# Designing a minibinder for peptide methionine sulfoxide reductase MsrA

Target, MsrA: MQQALFGGGCFWCTEAVFLQLKGVQKVVSGYAGGHTTNPTYEAICNGDTNHAEVILIDFDEQQISYQQLLTVFFAIHDPTTLNRQGNDIGTQYRSVIYYFNEQQKVESESFIEQLKADGLNIVTELSPAPIFHPAEEYHQNFFARNPAQGYCNFAIPPKLLKLHSQFQDLLKD

Starting binder: GLEERIDRVEEEIQFYLSALLELADRYGSREAAEVQAYYSRLFKLAIHRLMTADEEEKREIYEELVRYRDEMERFVREFRSR

Structure prediction before any mutation:
Amino acid sequence: MQQALFGGGCFWCTEAVFLQLKGVQKVVSGYAGGHTTNPTYEAICNGDTNHAEVILIDFDEQQISYQQLLTVFFAIHDPTTLNRQGNDIGTQYRSVIYYFNEQQKVESESFIEQLKADGLNIVTELSPAPIFHPAEEYHQNFFARNPAQGYCNFAIPPKLLKLHSQFQDLLKD
Amino acid sequence: GLEERIDRVEEEIQFYLSALLELADRYGSREAAEVQAYYSRLFKLAIHRLMTADEEEKREIYEELVRYRDEMERFVREFRSR
């Protein structure tokens, strides 16, 4: 069992995708990378805390690899827009990989280098994992709890369609 | 019902947030970018407040969302007429 820590825009969106992957045992939405010690959703939206919205993923490396998690991550968000994801503007929505060990760092560097060689202007931050702050309970498993919510129904279905069309072999049964 | 109207206005807001972003990008407009960022933030805070809102609070938040949508629609219309 290992952990991964990614930010790719609104954590409701990234959470919804990663919850569907086989070998992913737990996904917790939260905040990381900023300078405040008790972040709340409102504080992050109202002020510059520099925290990213992130998901902490517990995964079974025998069922899904970190490389496969990276493949899904880069497929379901735009890693080329600095401090923005779609309509969501702010440092909290930045593309970021927080690595927990040297192997994750090397795999992430290689993945990013390949994307740049393919012509993409990758702006993803790659940094050692900072302290992770879980978001408020009502943010957790948000899309499953709120499937009719208007924001989610605008932002999430395109990502899930891509997930299901390109990564069928990685989905939970 | 009220929840259906809230869901609809949220989708309409996303439409206008996208339109503002397109105007900012296509014309290099700092004004459109700042307006987009402003309403994007207000929208996300309103959604957050809805998560624990009672029926009276939901009505108040709905009226705020309608105002945001109408203000953005007006800005987009006026910008395009320039």

All structures and binding effects described here are computed estimates that only experiments could confirm.

## 1. M72Q

The first variant, M72Q, is predicted to bind more strongly than the starting design. Neither methionine nor glutamine at this position in the binder's third helix keeps a steady contact with MsrA, so contacts do not explain the gain. The polar side chain may suit the binder's own fold better. M72Q is carried forward as the running best.

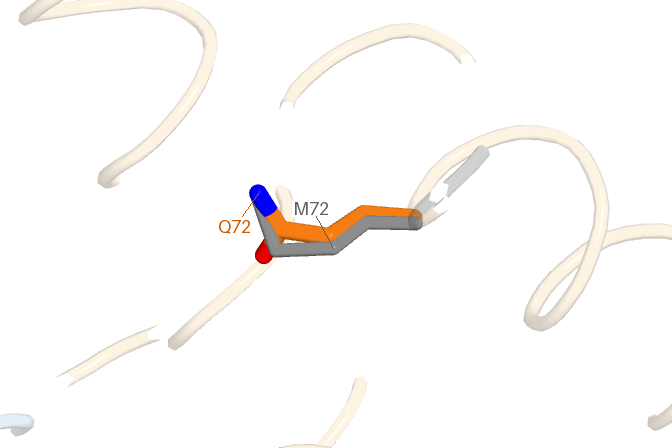
M72Q in close-up, with the old side chain gray and the new one orange; target residues, blue in these views, are too distant to appear. Only one of the repeated predictions is pictured each time, with dashes for its possible hydrogen bonds; the discussion ignores those that don't recur across predictions.

## 2. E11R

Following E11R, the complex shows essentially unchanged predicted binding. Glu11, in the binder's first helix, rests against target Gly150, whereas arginine only grazes it. Since reversing the charge matters so little, the position is probably peripheral. The running best keeps Glu11.

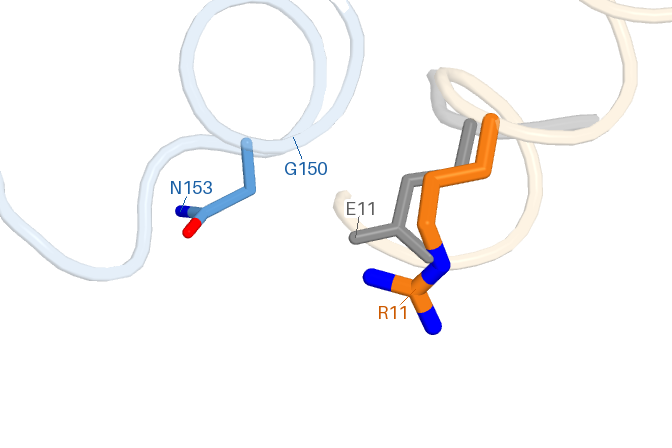
E11R beside target Gly150 and Asn153.

## 3. L17Y

The calculations indicate that L17Y strongly disfavors complex formation. Both leucine and tyrosine lie against Asn87, in a target loop. With tyrosine, however, the backbone of binder Ser18 loses its hydrogen bond to Asn87, and binder Ser40 loses its bond to that residue's backbone. The larger ring may disturb the fit around the loop, outweighing new bonds elsewhere. Leu17 stays.

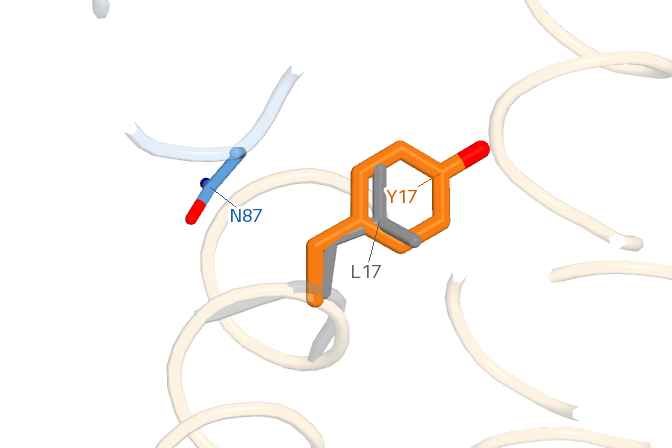
L17Y beside target Asn87.

## 4. E10F

E10F is predicted to bind far more weakly than the running best. Binder Glu10 hydrogen-bonds to target Gln149 and to the backbone of Gly150 and Tyr151, where a loop runs into a helix. A carboxylate is well suited to the exposed backbone NH groups typical of such places. Phenylalanine lies against Gln149 and Gly150 but cannot make these bonds, which probably explains the loss. The change is dropped.

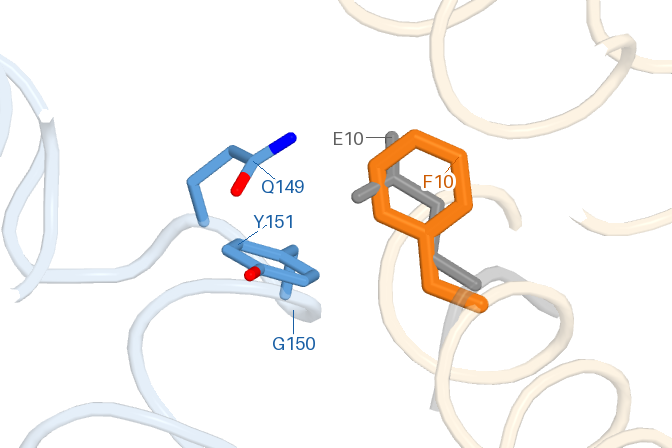
E10F with target Gln149, Gly150 and Tyr151.

## 5. I47G

After I47G, modelled binding is about the same. Ile47, in the binder's second helix, sits against target Trp12 and Tyr151, and glycine keeps no steady contact. That hydrophobic packing appears dispensable, although a new hydrogen bond from binder His48 to target Tyr138 may compensate. The running best retains Ile47.

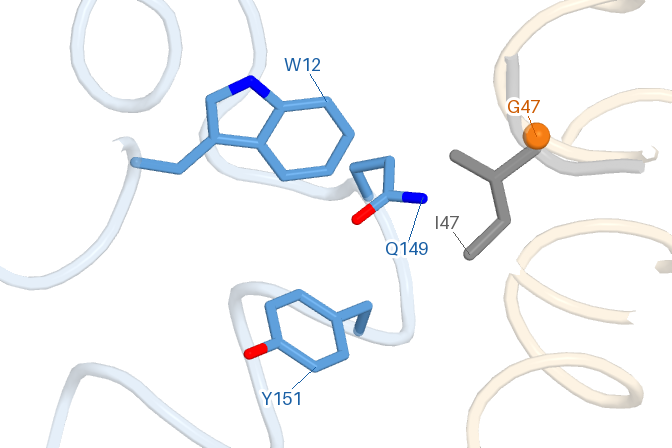
I47G with target Trp12, Gln149 and Tyr151.

## 6. Q36H

By calculation, Q36H makes complex formation much less favorable. Like glutamine, histidine hydrogen-bonds to the backbone of target Asn87 and touches Ile89, so its own contacts do not explain the result. Nearby, binder Gln14 loses a hydrogen bond to Asn87 and binder Leu17 loses contact with it. The rigid ring may reach the same partners only by shifting its neighbors. Gln36 stays.

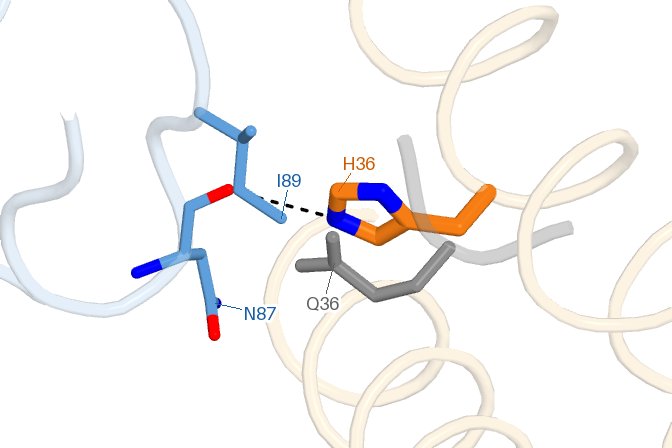
Q36H with target Asn87 and Ile89.

## 7. R41I

For R41I, predicted binding is far weaker than that of the running best. Binder Arg41 lies against Cys45 in a target helix. The variant yields no reliable bound arrangement, so its contacts cannot be read and the cause is uncertain. A short, branched side chain may be unable to replace arginine's long, flexible one. The change is discarded.

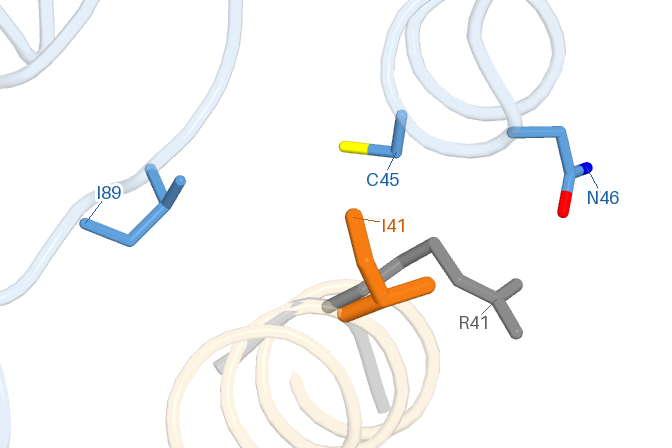
R41I laid onto the earlier design's pose, with target Cys45, Asn46 and Ile89.

## 8. L21E

Following L21E, the complex shows greatly impaired predicted binding. Binder Leu21 leans on target Arg84, and glutamate keeps that contact while adding a salt bridge. But binder Asp25 already pairs with Arg84 in the starting design, and a second acid may add little while being costly to strip of water. The bonding of binder Ser18 and Gln36 to target Asn87 also shifts. Leu21 is kept.

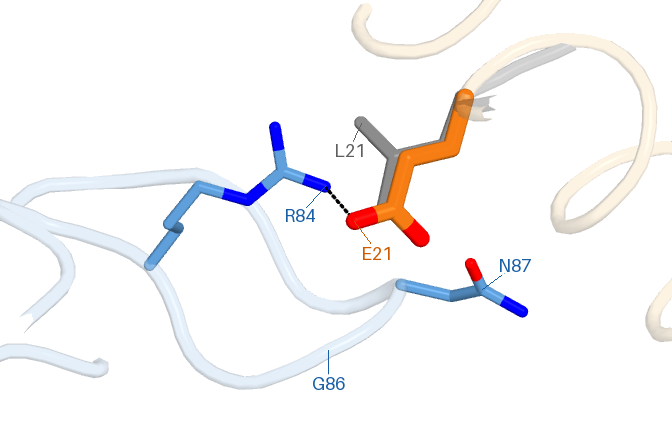
L21E with target Arg84, Gly86 and Asn87.

## 9. Q14Y

The calculations put Q14Y at a large disadvantage in forming the complex. Binder Gln14 hydrogen-bonds to target Asn87 through both its backbone and its side chain, while packing against target Tyr151 and Phe154. Tyrosine preserves the packing but loses the bonds. This suggests that the position needs a slim polar group even with aromatic neighbors. Gln14 remains.

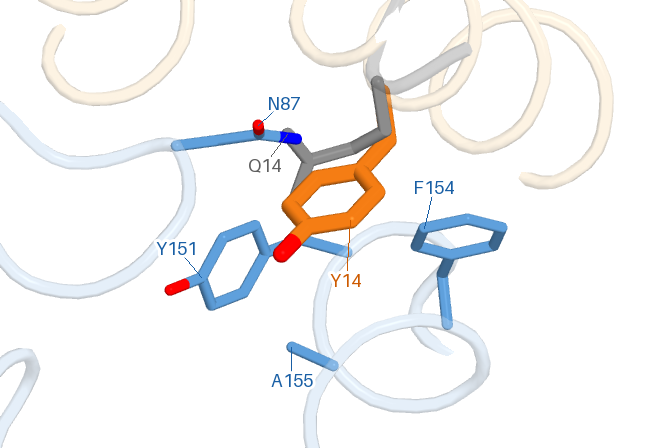
Q14Y with target Asn87, Tyr151, Phe154 and Ala155.

## 10. F15Y

Predicted binding of F15Y is on par with that of the running best. Either ring only brushes target Phe154, so the added hydroxyl seems to have little to gain or disrupt at this edge of the interface. The running best keeps Phe15.

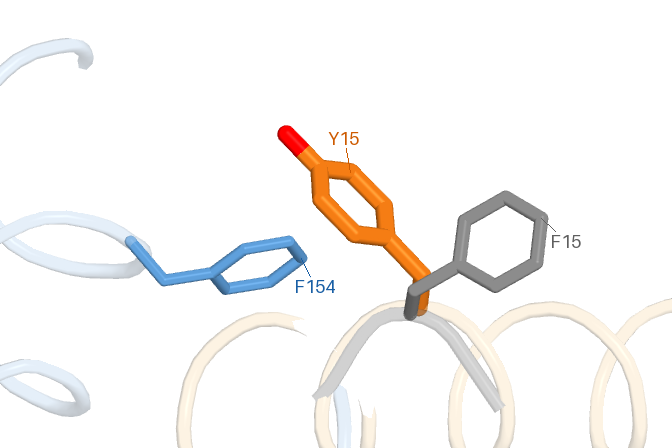
F15Y beside target Phe154.

## 11. L45V

With L45V, the complex shows impaired binding in the model. Binder Leu45 packs against Glu42 and Cys45 of a target helix, whereas valine just skims target Cys45 and Asn46. Both side chains are hydrophobic, so the likely problem is reach, perhaps compounded by valine's poorer fit in helices. Leu45 stays.

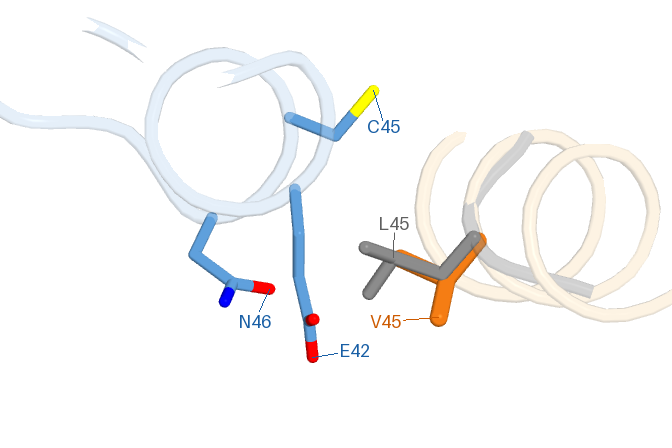
L45V with target Glu42, Cys45 and Asn46.

## 12. S18P

The calculations indicate that S18P heavily disfavors complex formation. Binder Ser18 hydrogen-bonds to target Asn87 through its side chain and backbone, while proline merely touches it. Proline lacks both a hydroxyl and a backbone NH, and tends to kink helices. Distortion of the first helix would fit the contacts also lost by binder Glu10, Glu11 and Gln14. The change is dropped.

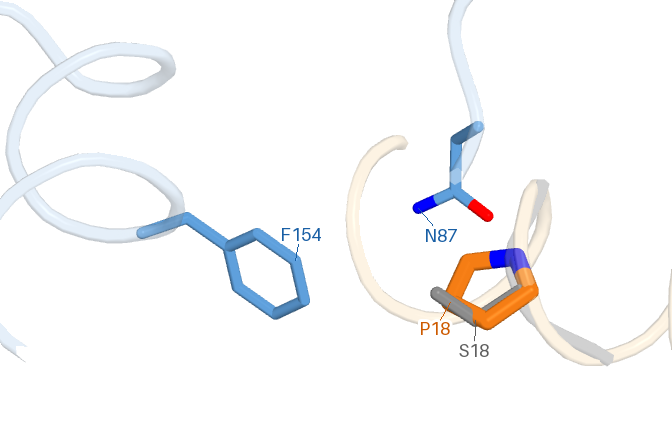
S18P with target Asn87 and Phe154.

## 13. E10H

E10H is expected to bind more weakly than the running best. Histidine keeps the hydrogen bond to target Gln149 and the contact with Gly150, but not the bonds to the target backbone. The penalty is smaller than with phenylalanine, suggesting that a polar ring recovers part of glutamate's role. Glu10 is retained.

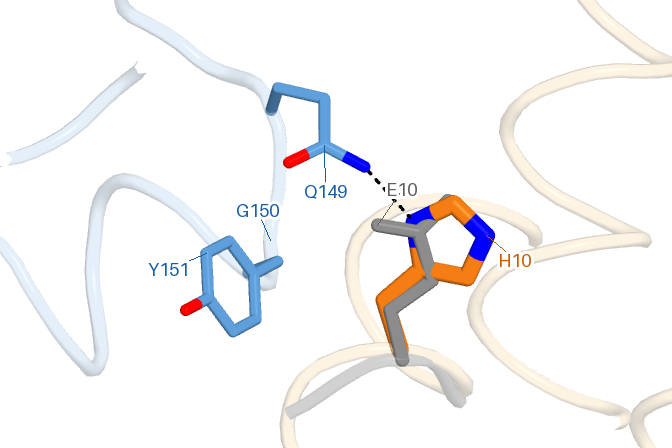
E10H with target Gln149, Gly150 and Tyr151.

## 14. H48D

Following H48D, the complex shows improved predicted binding. Binder His48 packs against target Tyr41 and Tyr138. Aspartate keeps this packing and adds hydrogen bonds to target Tyr138 and His139, whose side chains can both donate to a carboxylate. Binder Lys44 also gains contact with target Trp12 and a hydrogen bond to Tyr93. The gains apparently outweigh the loss of some contacts made by binder Glu10, Ser18 and Gln36. H48D joins M72Q in the running best.

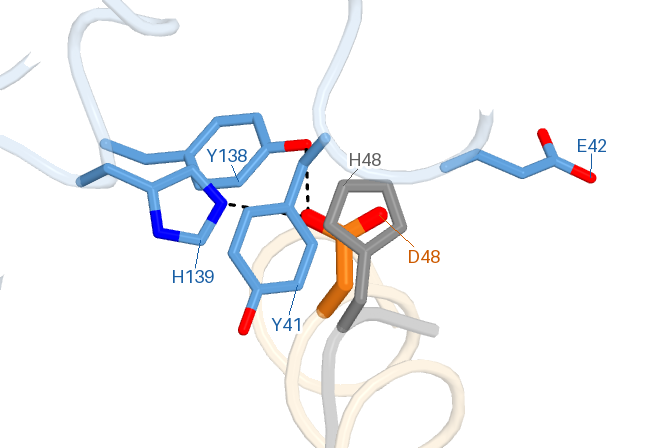
H48D with target Tyr41, Glu42, Tyr138 and His139.

## 15. S40Y

By calculation, adding S40Y to the running best strongly disfavors complex formation. Binder Ser40 hydrogen-bonds to the backbone of target Asn87. Tyrosine instead packs against and bonds to target Asp88 and Tyr93. Meanwhile, binder Lys44 loses its salt bridge with Asp88, and binder Gln14 and Leu17 lose contacts with Asn87. The bulky ring seems to displace more useful interactions than it makes, and Ser40 stays.

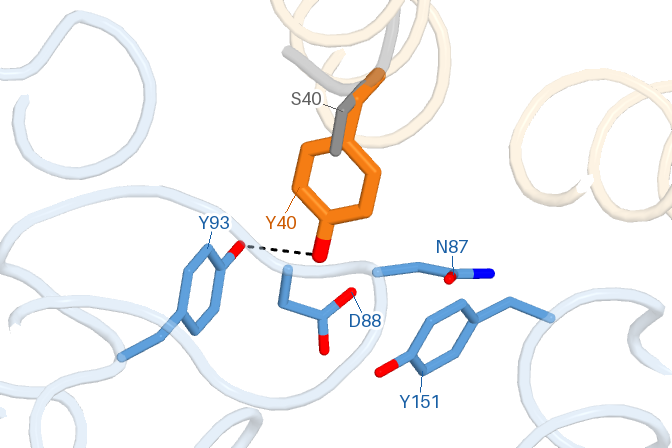
S40Y with target Asn87, Asp88, Tyr93 and Tyr151.

## The resulting design

The best design overall is H48D/M72Q. It is predicted to bind far better than the starting design, with a confidently modelled interface.

Final binder: GLEERIDRVEEEIQFYLSALLELADRYGSREAAEVQAYYSRLFKLAIDRLMTADEEEKREIYEELVRYRDEQERFVREFRSR

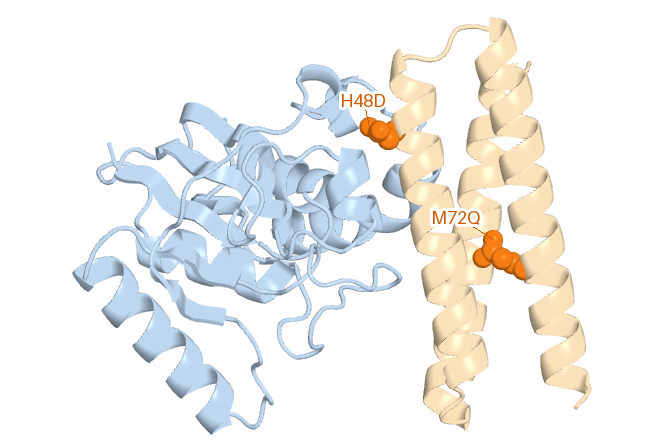
The whole final complex, with the target pale blue, the binder pale orange and the changed side chains as orange spheres.

## What MsrA wants from a binder

The predictions favor a close, largely polar fit around target Asn87. Binder Gln14, Ser18, Gln36 and Ser40 supply hydrogen bonds there, while Leu17 packs against it and Leu21 against neighboring target Arg84. Small or flexible polar side chains suit the bonding positions, and leucine suits the packing ones.

On either side, the predictions favor carboxylates: binder Glu10 at target Gln149 and Gly150, and binder Asp48 at target Tyr138 and His139. Against target Cys45, they favor the long side chains of binder Leu45 and, less certainly, Arg41. Binder Asp25 and Lys44 form salt bridges with target Arg84 and Asp88, and binder Phe43, Met51 and Thr52 pack against target aromatics, but none of these is tested by a change. Binder positions 11, 15 and 47 tolerate the changes tried, and glutamine is favored over methionine at 72, away from the interface.

The predictions argue against aromatic rings at binder positions 10, 14, 17, 36 and 40, proline at 18, glutamate at 21, and short branched side chains at 41 and 45. A new contact is not enough to recommend a change if it disturbs the interactions around it.